Scientist: The target is a polymerase beta nucleotidyltransferase domain-containing protein from Bacteroidota, with this sequence: MQLLQTHINQLTQACRAHQVEELYAFGSILTDKFTDESDVDLIVSIEANDPMDYAEHYFELKFEIERILDRGIDLLEAKAVKNPLFEKVVNQEKRVVYAKENKRVA

The starting design is a 90-residue minibinder: MEFPKFTIEELKELAKEEIDDPELAEELYDFLEESEEYAEEDPFINFMVLAIGALLISRNIRKLGKEKFRRILKEGRRVVKKYARYRYFQ

Modelled complex:
Amino acid sequence: MQLLQTHINQLTQACRAHQVEELYAFGSILTDKFTDESDVDLIVSIEANDPMDYAEHYFELKFEIERILDRGIDLLEAKAVKNPLFEKVVNQEKRVVYAKENKRVA
Amino acid sequence: MEFPKFTIEELKELAKEEIDDPELAEELYDFLEESEEYAEEDPFINFMVLAIGALLISRNIRKLGKEKFRRILKEGRRVVKKYARYRYFQ
């Protein structure tokens, strides 16, 4: 989690530029098993009017975050998390990185 | 999320017609061809493949440049393979 906090201003700017509603971290970055070699696991919700607009924001966001963190990331769409067991584990262990102003209150 | 009324087969034909560089057109065609099997089995993979294809055809080399076009295609392959390996698609 420290890595994300170090770059939180750049991550916030990237999220705002790409219509992100929420960005969460999960997986090894939340544990003491996270290393300089680890990929960063993120879950995203993007506000998009159509699929092409969504795809453009998705990849631009992914590339920008990889540049900011100087490492590969796995960027998961929140709606693609359909496995009930995995969804439950992620929801219990995920941490907010960014939420659009009204979303953070919730 | 609703997607435009294209099929993967239609995007494959559009890739041949619309992409100005024959090598990149073939690369997009190959991506669509190899992803079709996974897309038939998973609605999110289908959504992503259609979205990537539509994006690359719509923006083309003119707006993206050849390097970004290839980068999106490379990362698209990684996304498709990643979701195919995750057990989230049941």

Where do they meet?

Colleague: The binder's third and fourth helices cover a hydrophobic surface formed by the target's Pro51, Met52, Tyr54, Tyr58, Phe59 and Phe63, bordered by acidic side chains. The binder's C-terminal end reaches toward the target's Asp74, Leu76 and Asn83. All structures and changes in binding here are a computer model's assessment of predicted interfaces, not measurements.

Scientist: Take the best design so far as the parent each time. What does Glu2→Pro/Ile72→Leu do to the starting binder?

Colleague: It is inferior by the score, and the model cannot place it on the target with confidence. In the parent, Ile72 rests on the target's Phe59 and Phe63, while Glu2 only grazes its Pro51. Leucine's different branching may fit those rings poorly, but proline could also be responsible.

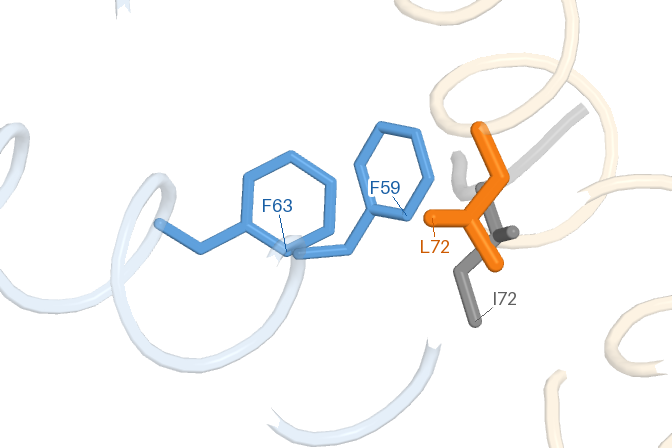
Ile72→Leu near the target's Phe59 and Phe63, with the old side chain gray, the new one orange and target residues blue. In every panel, a dashed line is a polar contact in that particular model; the text goes by what most predictions agree on, which may be fewer bonds.

Scientist: What about Ser58→Phe/Glu67→Arg?

Colleague: The score is essentially unchanged, so the parent stays. Ser58 lies against the target's Met52, which the new ring merely brushes, and position 67 makes no stable contact either way. The binder's Arg59 gains a salt bridge to target Asp53, while its Met48 leaves target Tyr58.

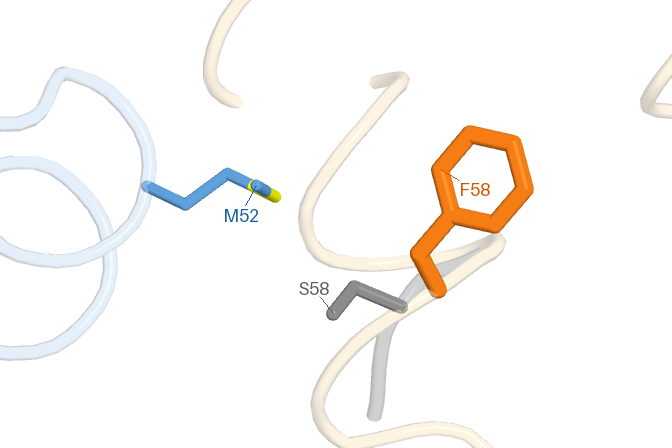
Ser58→Phe beside the target's Met52.

Scientist: And Tyr83→Met/Tyr86→Ile?

Colleague: This design is superior by the score and becomes the parent. Met83 keeps the contact with target Ala80, giving up tyrosine's contact with Leu76 and hydrogen bond to the Glu77 backbone. Ile86 still touches target Leu76, and adds Phe86 and a backbone hydrogen bond to Asn83. The binder's Phe89 also settles onto target Leu85 and Phe86. Together, the smaller side chains may let this end sit closer.

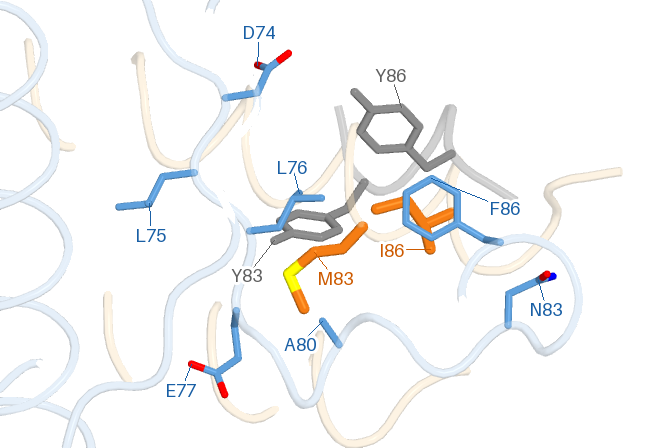
Tyr83→Met/Tyr86→Ile with the target's Leu76, Glu77, Ala80, Asn83 and Phe86.

Scientist: How does Met48→Phe/Phe89→Tyr compare?

Colleague: It is superior by the score, and both replacements carry forward. Phe48 meets the same target residues as methionine, Tyr54, Tyr58 and Phe59, and a rigid ring plausibly suits that aromatic cluster. Tyr89 retains its backbone hydrogen bond to target Asn83 and its contacts with Leu85 and Phe86, and now leans on Asn83 too. Either could account for the gain.

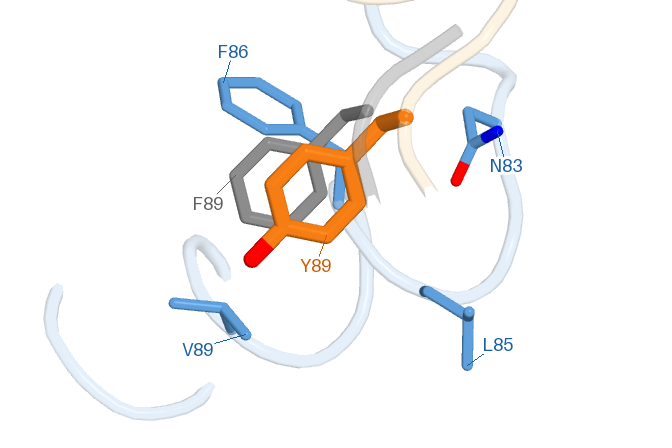
Phe89→Tyr by the target's Asn83, Leu85 and Phe86.

Scientist: What happens with Asn60→Asp/Ile86→Tyr?

Colleague: The score rates it far inferior. Position 60 has no lasting target contact before or after. Tyr86 still touches target Leu76 and Phe86, but binder positions 86 and 89 both lose their backbone hydrogen bonds to Asn83. The bulky ring may push this segment away.

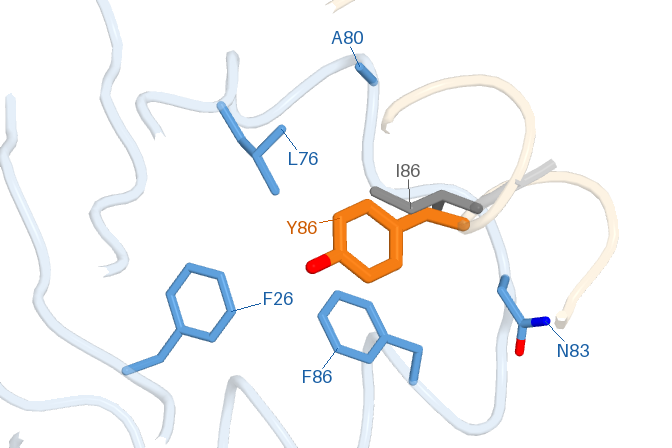
Ile86→Tyr among the target's Leu76, Asn83 and Phe86.

Scientist: Consider Ala51→Ile/Ile72→Lys/Met83→Asp.

Colleague: That is greatly inferior by the score, with no reliable bound arrangement. In the parent, these positions touch the target's Pro51, its Phe59 and Phe63, and its Ala80, respectively. Adding bulk at the first and charge at the others could each disrupt nonpolar packing.

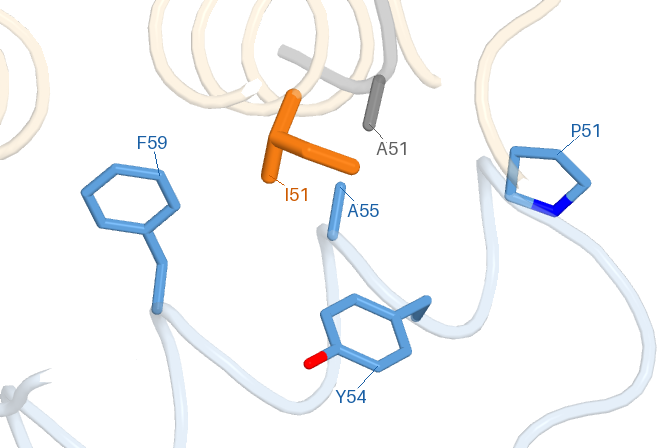
Ala51→Ile near the target's Pro51, Tyr54 and Ala55.

Scientist: Where does Glu18→Asn/Phe48→Met/Lys82→Arg land?

Colleague: Far below the parent by the score. Of the target's three rings around position 48, methionine holds only Tyr54. Arg82 keeps lysine's salt bridge to target Asp74 and touches Leu76, but loses the bridge to Asp41. Position 18 stays off the interface. Reduced aromatic packing is a plausible cause, though it is not isolated.

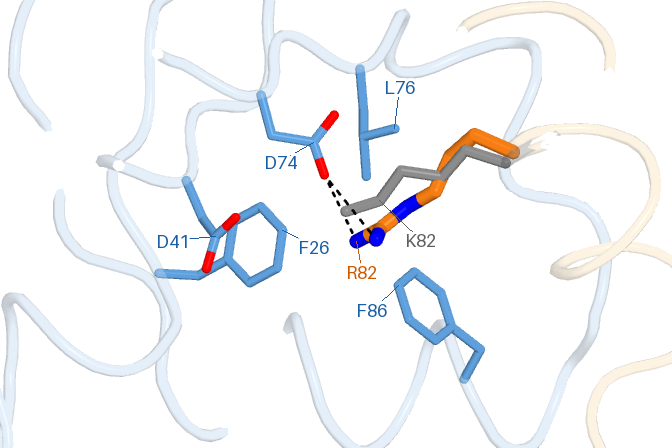
Lys82→Arg with the target's Asp41, Asp74 and Leu76.

Scientist: What of Asn46→Ser/Ser58→Phe/Val80→Ile?

Colleague: By the score it is superior, and all three pass into the new parent. Phe58 lies against target Met52, as serine did, offering a larger nonpolar face, and the binder's Lys82 gains packing against target Asp74. Positions 46 and 80 make no steady target contact but might adjust the binder's helices. Phe58 brought no gain in its earlier setting, so it cannot simply take the credit.

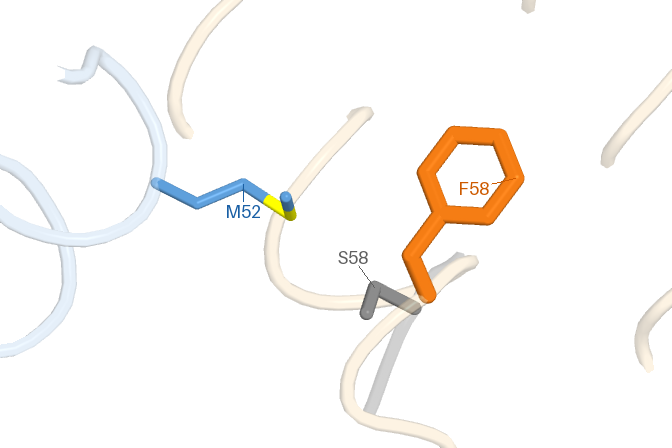
Ser58→Phe next to the target's Met52.

Scientist: Suppose the replacements are Arg59→Lys/Lys82→Arg.

Colleague: The design is level by the score, and the parent remains. Lys59 preserves arginine's contact with target Met52 and salt bridges to Asp53 and Glu56. Arg82 bridges to both target Asp41 and Asp74, though it leaves Leu76. Either positive side chain seems acceptable at these acidic edges.

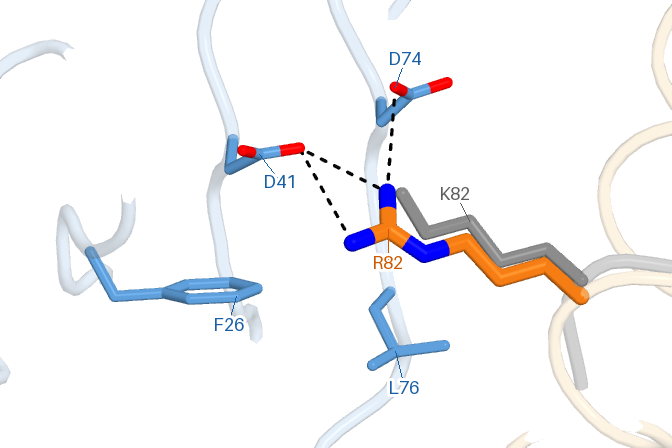
Lys82→Arg facing the target's Asp41, Asp74 and Leu76.

Scientist: How about Leu55→Trp/Glu75→Leu?

Colleague: It comes out inferior by the score. Tryptophan adds target Met52 and Phe59 to leucine's contacts with Ala55 and Glu56. Leu75 touches target Lys62 and Phe63 and removes a negative charge near Glu66, but sacrifices the salt bridge to Lys62. That loss, or crowding by tryptophan, may outweigh the extra contacts.

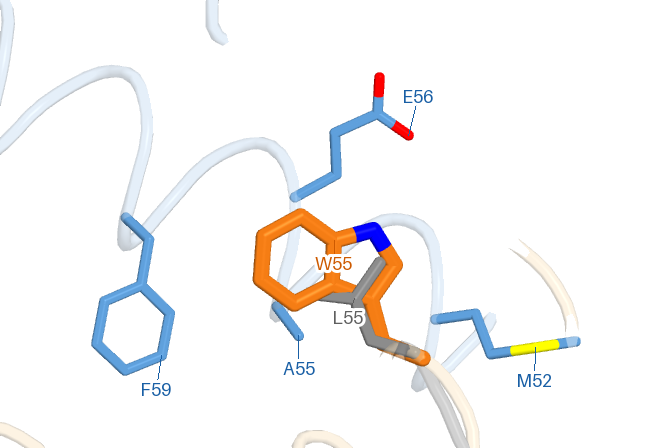
Leu55→Trp with the target's Met52, Ala55, Glu56 and Phe59.

Scientist: And Ala51→Glu/Arg59→Ser?

Colleague: This one is inferior by a wide margin in the score. Glu51 trades target Pro51 for Tyr54 and brings its charge near Glu77, which should repel it. Ser59 loses both salt bridges and scarcely reaches target Met52. The binder's Phe44 and Phe47 also lose contacts, suggesting a shifted helix.

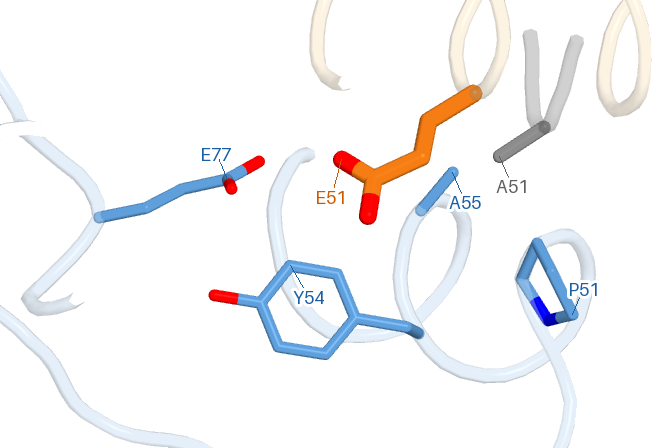
Ala51→Glu near the target's Pro51, Tyr54 and Glu77.

Scientist: What follows from Arg71→Phe/Ile86→Leu?

Colleague: A design far inferior by the score. Phe71 stays on target Phe63 but cannot form arginine's salt bridge to Glu66, and the neighboring Ile72 slips off Phe63. Leu86 keeps all of isoleucine's contacts. That points toward position 71, although leucine's shape could matter too.

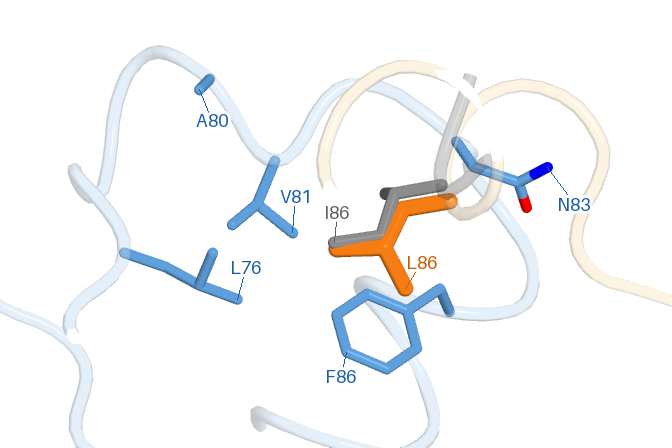
Ile86→Leu beside the target's Leu76, Asn83 and Phe86.

Scientist: What does Phe3→Leu/Arg59→Met do?

Colleague: It ties with the parent by the score and is not kept. Leu3 loses the contact with target Pro51. Met59 only skims target Met52 and Glu56, with no salt bridges. So arginine's bridges to Asp53 and Glu56 appear dispensable, at least in this pairing.

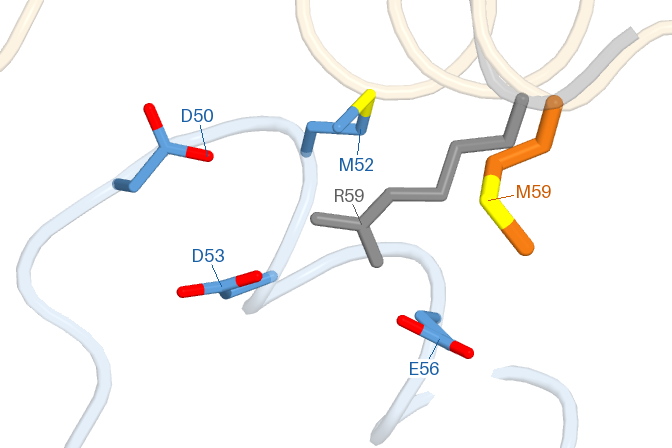
Arg59→Met by the target's Met52, Asp53 and Glu56.

Scientist: How does Ala51→Val/Tyr89→Leu fare?

Colleague: The score marks it as much inferior. Valine touches target Ala55 as well as Pro51, but the binder's Phe44 leaves target Tyr54, perhaps because the added bulk lifts the helix. Leu89 keeps the backbone hydrogen bond to target Asn83 and the contact with Phe86, yet no longer covers Asn83 or Leu85. Both replacements could contribute.

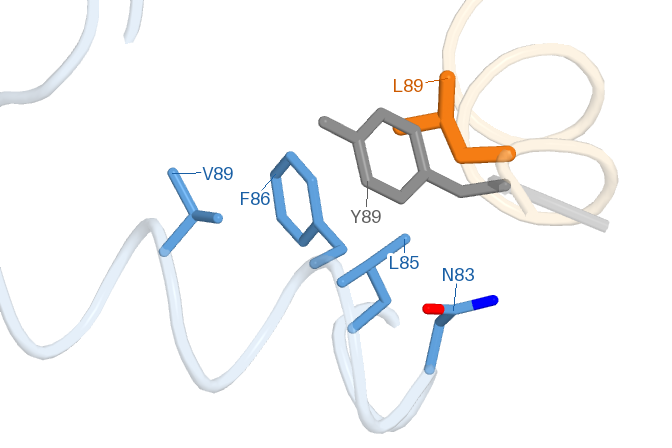
Tyr89→Leu with the target's Asn83, Leu85 and Phe86.

Scientist: And with Arg59→Phe/Gln90→Tyr?

Colleague: The result is far inferior by the score. Phe59 only brushes target Glu56, though methionine lost the same salt bridges without a penalty. Gln90 hardly reached target Leu85, whereas Tyr90 engages Asn83, Leu85 and Phe86. Meanwhile, the binder's Arg87 and Tyr89 lose their backbone hydrogen bonds to Asn83, and Ile86 leaves target Leu76. The new tyrosine may displace a better arrangement.

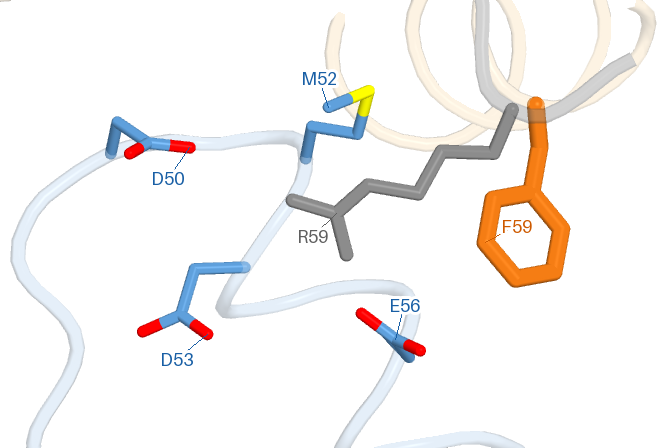
Arg59→Phe near the target's Met52, Asp53 and Glu56.

Scientist: What about Leu55→Glu/Phe58→Met?

Colleague: By the score, it is greatly inferior. Glu55 keeps the contact with target Ala55 but loses Glu56, while Met58 stays on target Met52 as phenylalanine did. The contacts change little, but an acid in a nonpolar spot beside the target's own acids is probably costly.

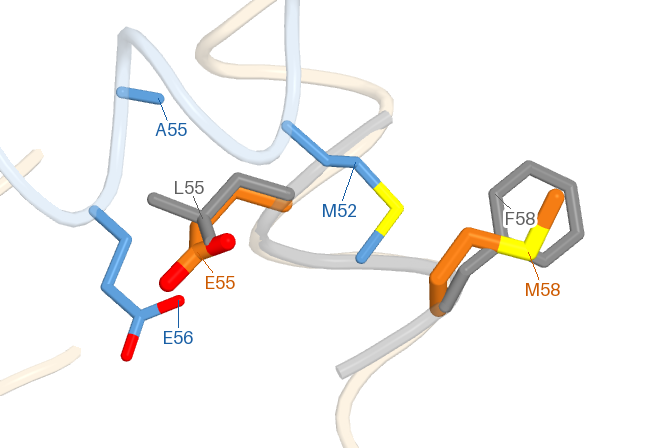
Leu55→Glu/Phe58→Met with the target's Met52, Ala55 and Glu56.

Scientist: And Glu75→Lys/Arg78→Lys?

Colleague: Inferior by the score. Lys75 exchanges the salt bridge to target Lys62 for one to Glu66, while still lying against the like-charged Lys62. Lys78 loses arginine's glancing contacts with target Asp39 and Asp74. As with Leu75, the decline accompanies loss of the Lys62 bridge, which suggests that pairing is useful.

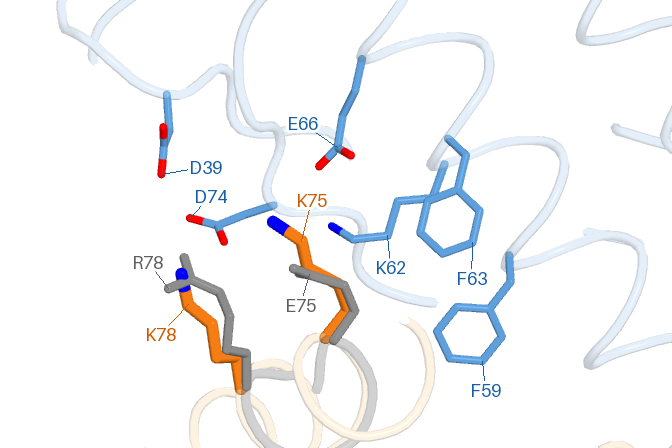
Glu75→Lys/Arg78→Lys with the target's Asp39, Lys62, Glu66 and Asp74.

Scientist: Which design is best overall?

Colleague: The one carrying Asn46→Ser/Met48→Phe/Ser58→Phe/Val80→Ile/Tyr83→Met/Tyr86→Ile/Phe89→Tyr. It is far superior to the start by the score, with a confidently predicted interface. Its sequence is: MEFPKFTIEELKELAKEEIDDPELAEELYDFLEESEEYAEEDPFISFFVLAIGALLIFRNIRKLGKEKFRRILKEGRRVIKKMARIRYYQ

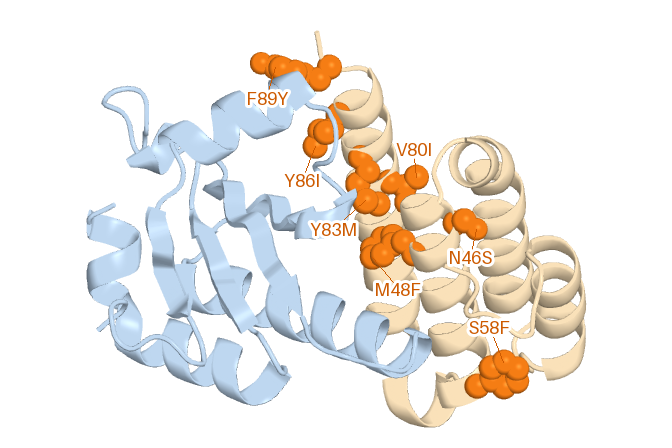
The whole final complex, with the target pale blue, the binder pale orange and side chains that differ from the start as orange spheres.

Scientist: So what does this target want from a binder?

Colleague: The predictions favor a closely fitted hydrophobic center, though replacements came in groups, so individual preferences are inferences. That means binder Phe44, Phe47 and Phe48 around target Tyr54, a small Ala51 against target Pro51, Leu55 on target Ala55, and Ile72 on target Phe59 and Phe63.

Near the C-terminus, they favor binder Met83 and Ile86 with an aromatic residue at 89, covering the target's Ala80, Leu76, Leu85 and Phe86 while the binder's backbone hydrogen-bonds to Asn83. At the edges, they favor binder Arg71 opposite target Glu66, Glu75 opposite Lys62, and lysine or arginine at 82 opposite Asp41 and Asp74. Binder position 59 tolerates arginine, lysine or methionine.

They argue against bulk at binder position 51, charges in the hydrophobic center, and tyrosine at 86 or 90, even where a replacement adds contacts.